Changing a nanobody against an actinomycete Rieske (2Fe-2S) protein

The target is a Rieske (2Fe-2S) protein from Actinomycetes, and the binder is a nanobody. No laboratory measurements enter this account: the structures and the effects on binding are all computed predictions. Residues are numbered in order along each sequence, not by an antibody scheme.

Target sequence: MPLGWHDLCPLKDLPEGRPVARRLGYIQLFVLRQGDGVTVLADRCPHLAGPLHQGRLVMEDGEACVVCPWHSSTFRLADGSVKHGPATAPAPVFETRIRRDGTIQVRPGLT

Starting nanobody, the first current lead: DVQLVESGGGLVQPGGSLRLSCAASESSDFYYNMAWYRQGPGEQRELVAVIYGLTYTQYADSVKGRFTISRDNAKNMVYLLMSNLRPEDTAVYYCNRVRAGPWGQGTQVTVSS

Folding the sequences together gives this model.
Amino acid sequence: MPLGWHDLCPLKDLPEGRPVARRLGYIQLFVLRQGDGVTVLADRCPHLAGPLHQGRLVMEDGEACVVCPWHSSTFRLADGSVKHGPATAPAPVFETRIRRDGTIQVRPGLT
Amino acid sequence: DVQLVESGGGLVQPGGSLRLSCAASESSDFYYNMAWYRQGPGEQRELVAVIYGLTYTQYADSVKGRFTISRDNAKNMVYLLMSNLRPEDTAVYYCNRVRAGPWGQGTQVTVSS
């Protein structure tokens, strides 16, 4: 994936509070709108590539998480870290920003 | 390129309050998810509070009901209002964009009688 910011989609095209899949080139992204904010992770579960956007959103210990629908690996939405296995690697994260015209931009997260 | 400067830390007694500030030098052409993190002695950095976009907030269980994250977009500021502070809240506090580095210097909060 090229460095720098990439246009993803308008914020208005996303349903409130329900994760969806979007593609950026050949990468499938988990995309969640929460009000005027957006969370983006790689959609393929690092365990065995289950579709995270089809998983359940849960609050656990005050942390928003997604539970993979295949084997219940659980990832923190804020940083993609594993809350519960069987996955052992984090879900890759994307930085997000929203331009004044409502366009969501993404880039690979660092750290 | 964003520069984030934390301030407002200090020494406070248990039960006390502090307001931390995060000044950002970013363009007003964009809105970012912003968060406060903290790192206690010998501990890993942990997420404390998040504000998604302009108004949607979430909190770690350990601070829920005691801490409030907010922002003032006109001043390009993010705040963490901490009340009913406990010794376990002692840490260096950092603000950052969610899923971003690098980290600033942070601001030390020490809760001690």
């Amino acid at each position: 994936m090229p460095l720098g910011w990439h246009d993803l989609c308008p914020l208005k095209d996303l349903p409130e509070g329900r994760p969806v899949a979007r593609r950026l080139g050949y990468i499938q992204l988990f995309v969640l709108r929460q009000g005027d904010g957006v969370t983006v992770l790689a959609d393929r579960c690092p365990h065995l590539a289950g579709p995270l956007h089809q998983g359940r959103l849960v609050m656990e210990d005050g942390e928003a998480c997604v539970v993979c629908p295949w084997h219940s690996s659980t990832f923190r939405l804020a940083d993609g870290s594993v809350k519960h296995g069987p996955a052992t690697a984090p879900a890759p994260v994307f930085e997000t920003r929203i331009r004044r015209d409502g366009t969501i931009q993404v880039r690979p997260g660092l750290t | 390129d964003v520069q984030l400067v934390e301030s407002g830390g200090g020494l406070v007694q248990p039960g006390g309050s502090l307001r931390l500030s995060c000044a950002a030098s970013e363009s007003s052409d964009f809105y970012y998810n912003m968060a406060w993190y903290r790192q206690g002695p010998g501990e890993q950095r942990e997420l404390v509070a998040v504000i998604y976009g302009l108004t949607y907030t979430q909190y770690a269980d350990s601070v829920k009901g005691r801490f409030t994250i907010s922002r003032d977009n006109a001043k390009n500021m993010v705040y963490l209002l901490m009340s009913n502070l406990r010794p376990e809240d002692t840490a260096v506090y950092y603000c950052n964009r969610v899923r971003a580095g690098p980290w600033g210097q942070g601001t030390q909060v020490t809760v001690s009688s």

Problem: Asp29Ser + Leu54Val puts a small polar residue in CDR1 and trims a greasy one in CDR2. How does this variant compare with the starting design?

Solution: Predicted affinity is lower, so the starting design remains the current lead. The backbone of Asp29 hydrogen-bonds to the backbone of target Arg100, while Ser29 only grazes target Ile98, Arg99 and Arg100. Val54 keeps both the backbone hydrogen bond to target Asp36 and the packing there. The lost backbone bond at position 29 is the likelier cause.

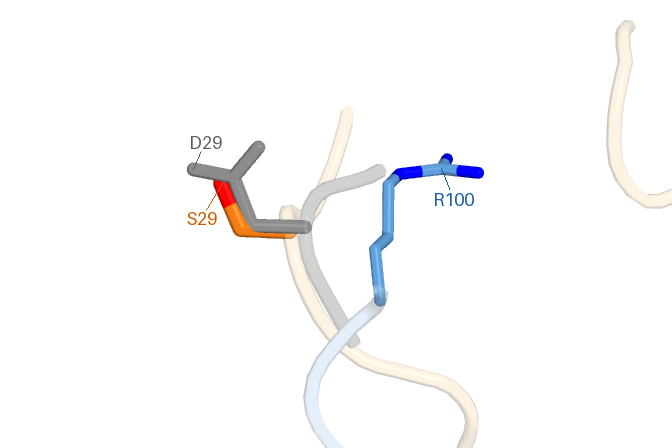
Close-up of Asp29Ser with target Arg100; the old side chain is gray, the new one orange and the target blue. These views use one predicted model apiece and draw its polar contacts as dashes; the text counts only contacts that most of the models share.

Problem: Tyr32Gln + Tyr56Asn replaces two aromatic rings, one in CDR1 and one in CDR2, with polar amides. What does that do?

Solution: The pair is predicted to be neutral, and the lead stays as it was. Tyr32 packs on target Trp5 and Arg97 and hydrogen-bonds to Arg97; Gln32 keeps only the packing on Arg97. Tyr56 packs on target Gln34, where Asn56 makes only slight contact. Contacts shrink at both positions, so they do not explain the unchanged rank.

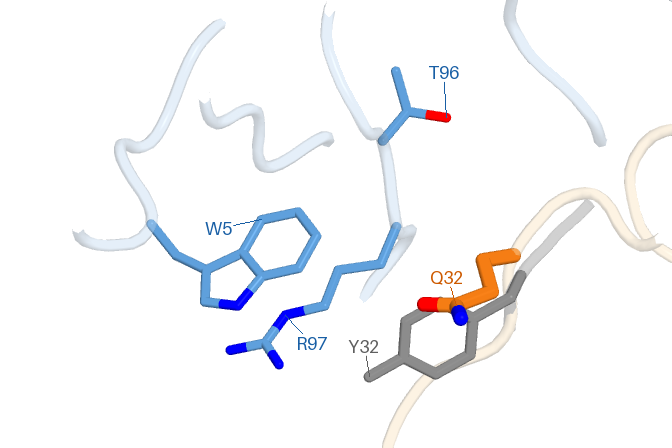
Close-up of Tyr32Gln with target Trp5, Thr96 and Arg97.

Problem: Phe30Gln + Gly53Lys swaps a CDR1 ring for an amide and gives a bare CDR2 glycine a long, charged side chain. Is the interface tolerant of this?

Solution: This variant ranks far lower, and the lead is kept. Phe30 packs on target Arg97 and Arg99, and Gly53 lies lightly against target Asp36 and Gly37. Neither new side chain is placed reliably by the prediction, so the contacts cannot say which change does the harm. Losing the aromatic ring over the arginines is one possible factor.

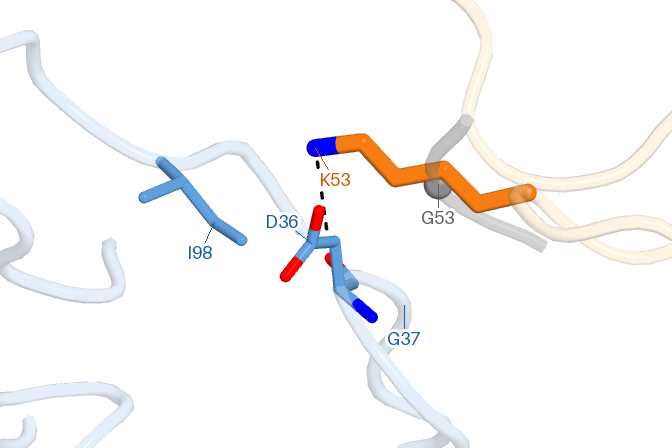
Close-up of Gly53Lys with target Asp36, Gly37 and Ile98.

Problem: Tyr52Arg + Val98Ile brings a positive charge into CDR2 and slightly enlarges a greasy CDR3 residue. Where does this variant rank?

Solution: Far higher, and it becomes the current lead. Tyr52 makes only light contact with the target, whereas Arg52 packs on target Gly37 and Thr39, hydrogen-bonds to Thr39, and reaches the backbone of Leu77 and Ala78. Position 98 moves its packing from target Ala78 to Asp79. Binder Thr55 also gains hydrogen bonds to target Asp36, and Asn33 gains a backbone pairing with Thr96, while Leu54 stops packing on Asp36. Arginine's polar, charged end probably suits this patch, though the two changes arrive together.

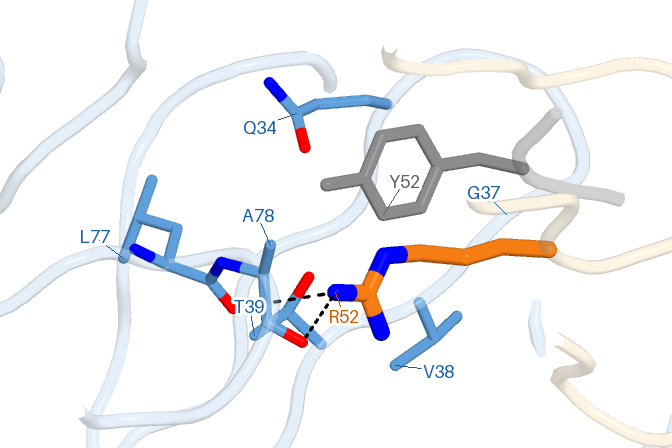
Close-up of Tyr52Arg with target Gln34, Gly37, Val38, Thr39, Leu77 and Ala78.

Problem: Thr55Ile + Arg99Asn removes a hydroxyl from CDR2 and a positive charge from CDR3. What follows?

Solution: Predicted affinity is much lower, and the lead holds. Thr55 hydrogen-bonds to target Asp36 through both backbone and side chain; Ile55 merely touches it. Asn99 keeps the packing on target Val93 and the backbone pairing with Leu110, but loses Arg99's side-chain bond to the backbone of Asp79. Isoleucine's side chain has nothing polar to offer an acidic residue, which may account for part of the drop.

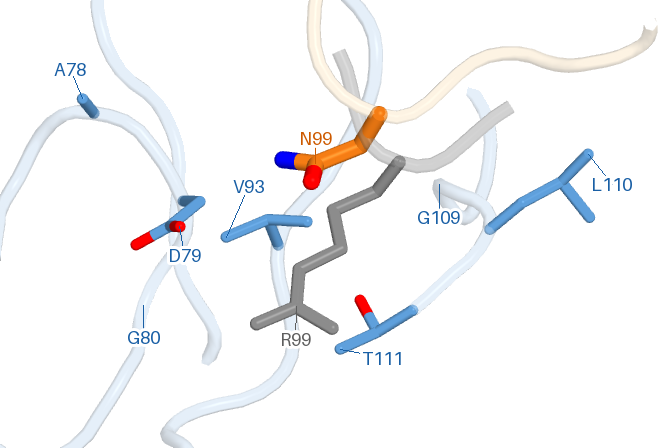
Close-up of Arg99Asn with target Ala78, Asp79, Gly80, Val93, Gly109, Leu110 and Thr111.

Problem: Phe30Gly + Arg52Tyr strips the CDR1 ring and returns CDR2 position 52 to its starting residue. Does the variant keep up with the lead?

Solution: It ranks far lower and is not carried forward. Gly30 loses the packing on target Arg97 and Arg99. Tyr52 only skims target Gly37, Thr39 and Ala78, without Arg52's hydrogen bonds. Binder Thr55 also loses its bonds to target Asp36, although Tyr31 now reaches that residue and Asp29 forms a salt bridge with target Arg99. The new contacts probably do not replace the lost ring and charged side chain.

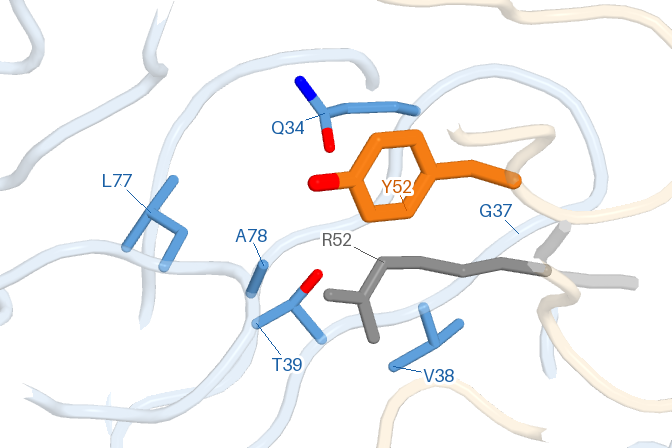
Close-up of Arg52Tyr with target Gln34, Gly37, Val38, Thr39, Leu77 and Ala78.

Problem: Arg52Tyr + Ala100Pro tries the same CDR2 change beside a rigid proline in CDR3. What is the result?

Solution: The variant is predicted to be strongly deleterious, and the lead is unchanged. Tyr52 again makes only light contact where Arg52 packs and hydrogen-bonds. Position 100 has little contact before or after. Elsewhere, Asn33 loses its backbone pairing with target Thr96, Tyr56 its bond to Gln34, and Arg99 its backbone pairing with Leu110. Losing arginine's polar reach is a plausible cause, but proline may contribute.

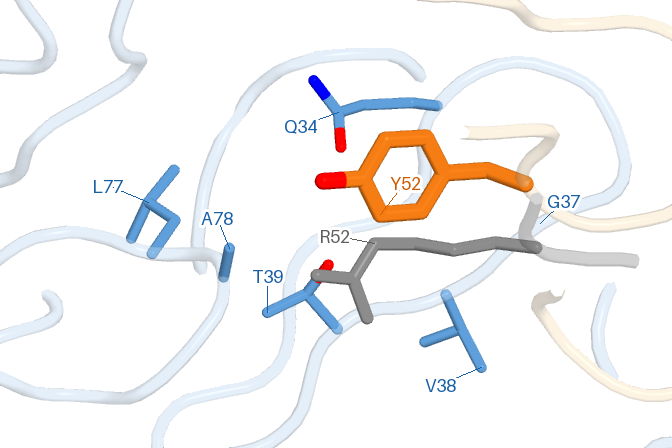
Close-up of Arg52Tyr, from the variant with Ala100Pro, with target Gln34, Gly37, Val38, Thr39, Leu77 and Ala78.

Problem: Asp29Tyr + Phe30Gly shifts the aromatic ring one place along CDR1. Can a neighbor do the same job?

Solution: Predicted affinity is far lower, so the lead stays. Tyr29 does pack on target Arg97, but position 29 loses its backbone bond to Arg100. Gly30 barely meets target Ile98, where Phe30 packs on Arg97 and Arg99. One ring at position 29 seems not to make up for both losses, even with a new bond from Asn33 to target Thr96.

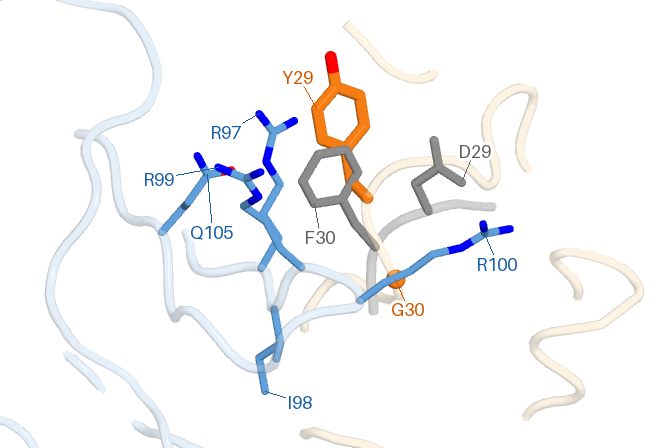
Close-up of Asp29Tyr and Phe30Gly with target Arg97, Ile98, Arg99, Arg100 and Gln105.

Problem: Gly53Arg + Ile98Tyr puts large side chains into CDR2 and CDR3. Is there room for them?

Solution: This variant ranks far lower and is dropped. In the lead, Gly53 rests lightly by target Asp36 and Gly37, and Ile98 packs on Asp79. The model does not settle on a trustworthy position for either new residue. Added bulk may be the trouble, but the contacts cannot confirm it or separate the two changes.

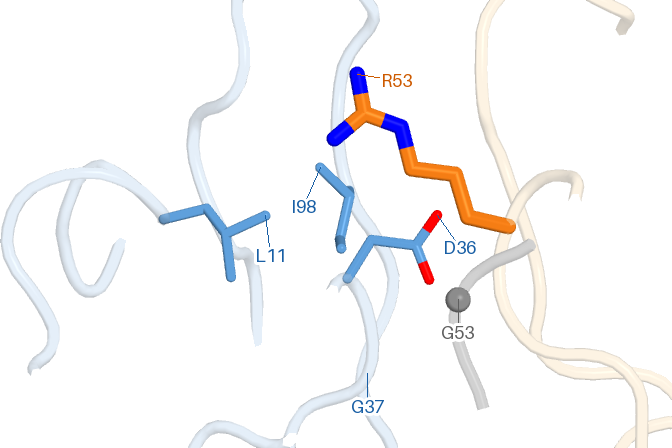
Close-up of Gly53Arg with target Leu11, Asp36, Gly37 and Ile98.

Problem: Asp29Met + Tyr56Ile replaces an acid in CDR1 and a ring in CDR2 with greasy side chains. How does the ranking respond?

Solution: Hardly at all: the pair is predicted to be neutral, and the lead stays in place. Met29 retains the backbone pairing with target Arg100. Ile56 gives up Tyr56's hydrogen bond to target Gln34 but packs on Gln34, Asp36 and Gly37. Wider greasy packing may offset the lost polar contact.

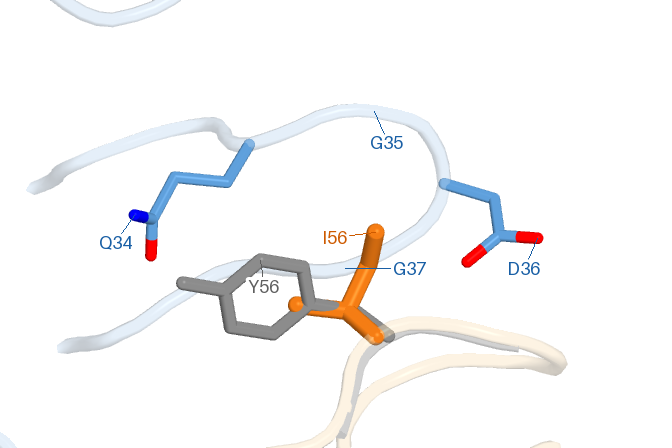
Close-up of Tyr56Ile with target Gln34, Gly35, Asp36 and Gly37.

Problem: Asp29Arg + Tyr32Asn reverses a charge and removes a ring, both in CDR1. What happens to the rank?

Solution: It falls a long way, and the lead is kept. Arg29 loses the backbone pairing and only touches target Arg100. Asn32 gives up Tyr32's contacts with target Trp5 and Arg97, but gains hydrogen bonds to the backbone of Asp36 and Val38 and a backbone pairing with Thr96. Placing positive charge beside target Arg100 is probably unfavorable, though the lost ring may matter too.

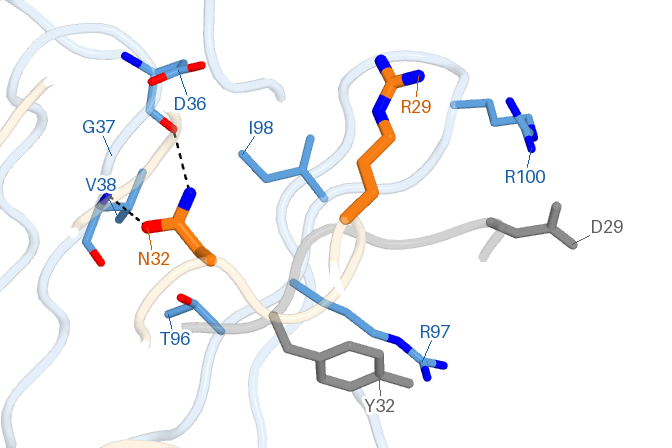
Close-up of Tyr32Asn and Asp29Arg with target Asp36, Gly37, Val38, Thr96, Arg97, Ile98 and Arg100.

Problem: Phe30Tyr + Thr55Ser adds a hydroxyl to the CDR1 ring and trims a methyl from CDR2. Do such small changes register?

Solution: Predicted affinity is higher, and this variant becomes the current lead. Tyr30 packs on target Arg97 and Arg99 just as Phe30 does, and Ser55 keeps both hydrogen bonds to target Asp36. The one listed gain is Asn33 packing on target Thr96. The key chemistry is preserved, but the contacts say little about why the rank improves.

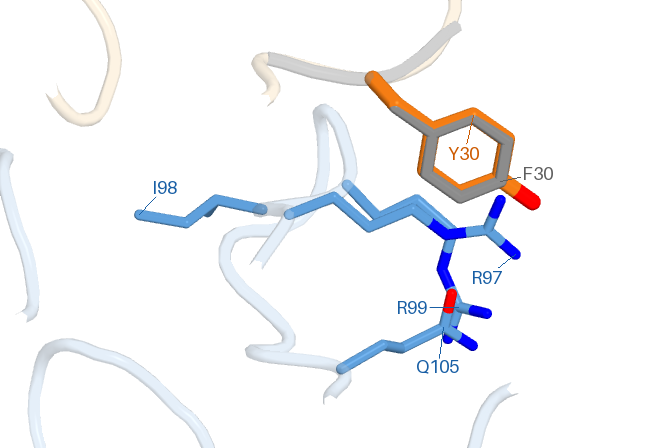
Close-up of Phe30Tyr with target Arg97, Ile98, Arg99 and Gln105.

Problem: Asp29Glu + Gly101Val lengthens an acid in CDR1 and adds a branched side chain late in CDR3. Is it an advance on the lead?

Solution: No, it ranks lower, and the lead remains. Glu29 keeps the backbone pairing with target Arg100 and adds packing on Arg99; Val101 packs on target Leu110, which Gly101 only touches. Binder Arg99 even gains a bond to the backbone of Asp79, while Asn33 loses its packing on Thr96. These mostly richer contacts leave the decline unexplained.

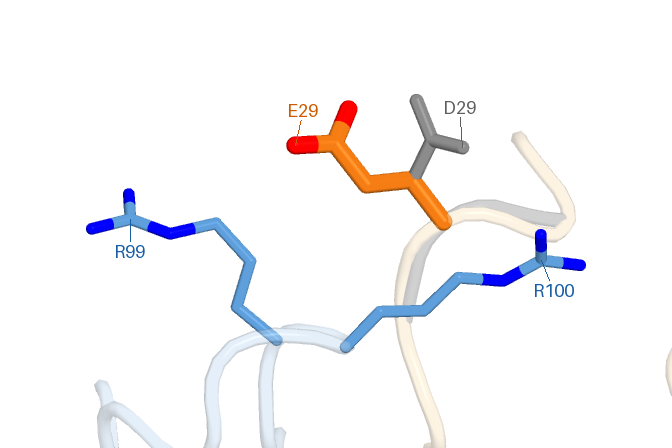
Close-up of Asp29Glu with target Arg99 and Arg100.

Problem: Asp29Val + Ser55Asn places a greasy side chain in CDR1 and a larger polar one in CDR2. How does this fare?

Solution: The pair is predicted to be strongly deleterious, so nothing is carried forward. Val29 packs on target Arg97 but loses the backbone pairing with Arg100. Asn55 only brushes target Asp36, losing both of Ser55's hydrogen bonds, and Tyr56 loses its own backbone bond to the same residue. Asp36 is left with fewer polar partners, a likely part of the cost.

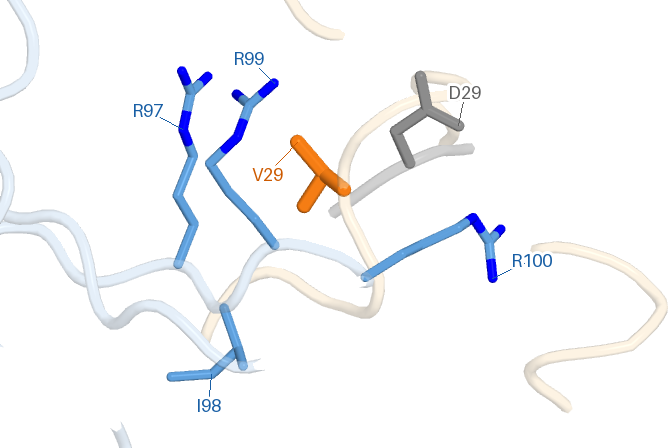
Close-up of Asp29Val with target Arg97, Ile98, Arg99 and Arg100.

Problem: Leu54Lys + Gly101Ala introduces a positive charge in CDR2 and a methyl group in CDR3. Where does it stand against the lead?

Solution: It ranks higher and takes over as the current lead. Leu54's backbone bond to target Asp36 gives way to light contact from Lys54, and Ala101 has no lasting contact with the target. Binder Arg97 now packs on target Glu95, and Arg99 on Pro90. Lysine's positive charge near acidic Asp36 may help, but the pair does not show which change matters.

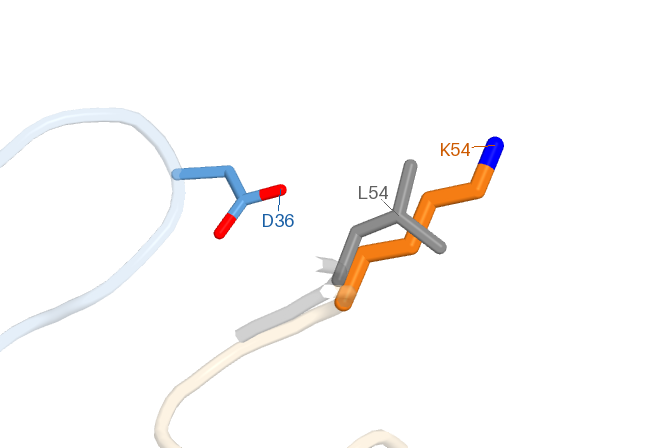
Close-up of Leu54Lys with target Asp36.

Problem: Ser55Asn + Arg99His revisits CDR2 position 55 and tries a smaller, ring-bearing residue in CDR3. Does it hold its place?

Solution: Predicted affinity is lower, and the lead stands. Asn55 keeps the backbone bond to target Asp36 but not the side-chain one. His99 still bonds to the backbone of target Asp79 and packs on that residue, exchanging Pro90 for Val93. The missing side-chain bond to Asp36 is the clearest loss, so it is a reasonable suspect.

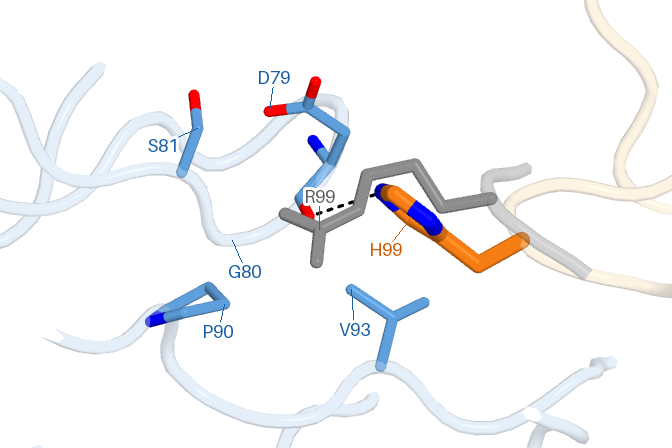
Close-up of Arg99His with target Asp79, Gly80, Ser81, Pro90 and Val93.

Problem: Arg52Tyr + Ala100Pro returns, now on the newer lead. Does the changed background alter the answer?

Solution: The variant again ranks lower, though by less than before, and the lead is retained. Tyr52 packs on target Gly37 but makes none of Arg52's hydrogen bonds to Thr39, Leu77 and Ala78. Pro100 loses Ala100's packing on target Glu95. A new salt bridge from binder Arg99 to Glu95 does not rescue the rank. Loss of arginine's polar contacts fits both outcomes, with proline's share unresolved.

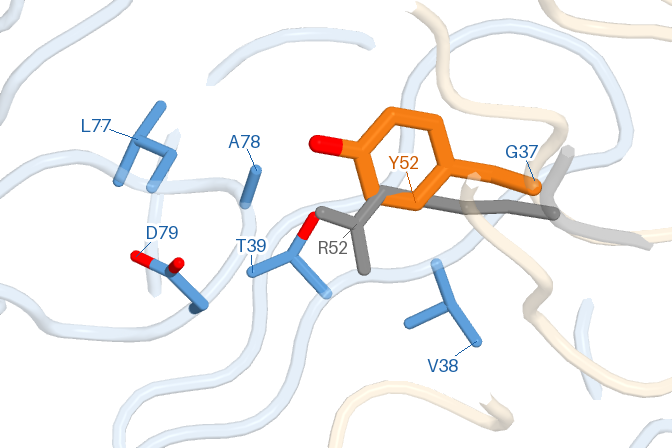
Close-up of Arg52Tyr on the newer lead with target Gly37, Val38, Thr39, Leu77, Ala78 and Asp79.

Problem: Asp29Asn + Tyr32Met neutralizes an acid and exchanges a ring for a flexible greasy chain, both in CDR1. What is the effect?

Solution: It is predicted to be deleterious, and the lead is unchanged. Asn29 preserves the backbone pairing with target Arg100. Met32 still packs on target Trp5 and Arg97 but cannot replace Tyr32's hydrogen bond to Arg97. That loss may contribute, yet Tyr32Gln + Tyr56Asn lost the same bond at no predicted cost, so the cause stays uncertain.

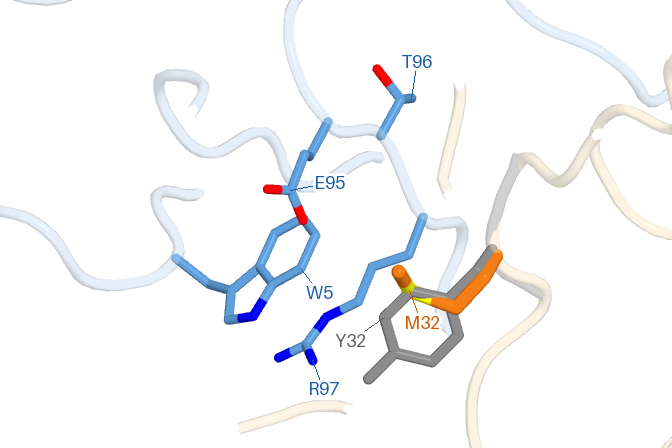
Close-up of Tyr32Met with target Trp5, Glu95, Thr96 and Arg97.

Problem: Tyr30His + Arg99Pro changes the ring in CDR1 and removes a charged side chain from CDR3. Does this variant displace the lead?

Solution: It does not; predicted affinity is lower. His30 still packs on target Arg97 and Arg99, and on Ile98 as well. Pro99 packs on target Val93, Phe94 and Glu95 but loses Arg99's bond to the backbone of Asp79. Binder Asp1 also loses its salt bridge with target Arg107, and Asp29 its pairing with Arg100. Proline's lack of a polar side chain probably contributes.

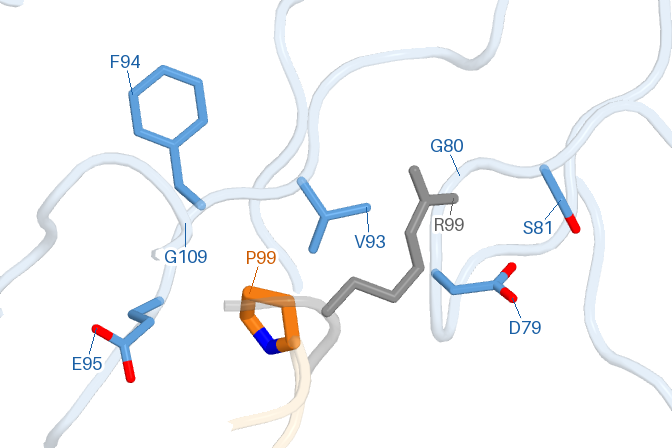
Close-up of Arg99Pro with target Asp79, Gly80, Ser81, Val93, Phe94, Glu95 and Gly109.

The best design overall is therefore the variant that introduced Leu54Lys + Gly101Ala. It also carries Phe30Tyr, Tyr52Arg, Thr55Ser and Val98Ile, and it ranks far higher than the starting design.

Final nanobody sequence: DVQLVESGGGLVQPGGSLRLSCAASESSDYYYNMAWYRQGPGEQRELVAVIRGKSYTQYADSVKGRFTISRDNAKNMVYLLMSNLRPEDTAVYYCNRIRAAPWGQGTQVTVSS

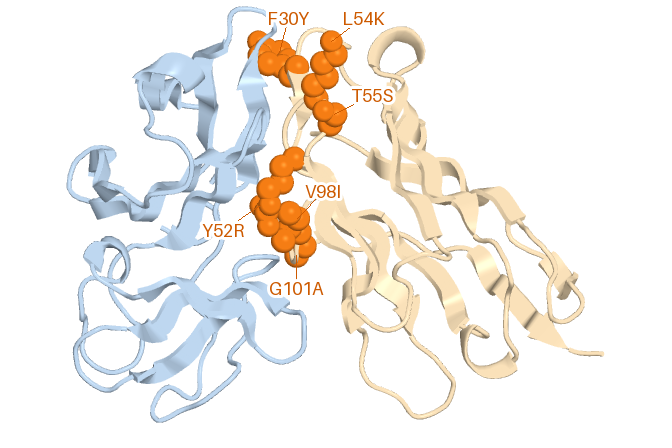
The whole final complex, with the target pale blue, the binder pale orange and the side chains that differ from the start shown as orange spheres.

What does this target want from a binder? The predictions favor an arginine at position 52, packing on target Gly37 and Thr39 and hydrogen-bonding to Thr39 and to the backbone of Leu77 and Ala78. Every return to tyrosine ranks lower, though always beside another change. Position 55 favors a small hydroxyl residue, serine or threonine, bonded to target Asp36; isoleucine and asparagine both appear in lower-ranked variants.

At position 30, an aromatic ring over target Arg97 and Arg99 is the safer choice. Glycine and glutamine accompany large drops, and histidine a smaller one. Position 29 is best left as aspartate: its backbone pairing with target Arg100 seems worth keeping, but keeping it does not guarantee a good rank. Methionine there is neutral in its pair.

In CDR3, arginine at position 99 suits the backbone of target Asp79, and every variant that replaces it ranks lower. Isoleucine serves well at position 98, while tyrosine there shares a large drop with Gly53Arg. Arg97, never changed here, forms a salt bridge with target Glu95.

Avoid long, charged side chains at position 53, added positive charge at position 29, and proline at positions 99 and 100, remembering that each was tried only in company. Positions 32 and 56 look more forgiving, since some replacements are neutral. Lys54 and Ala101 arrive together in a better-ranked variant, so their separate worth remains open.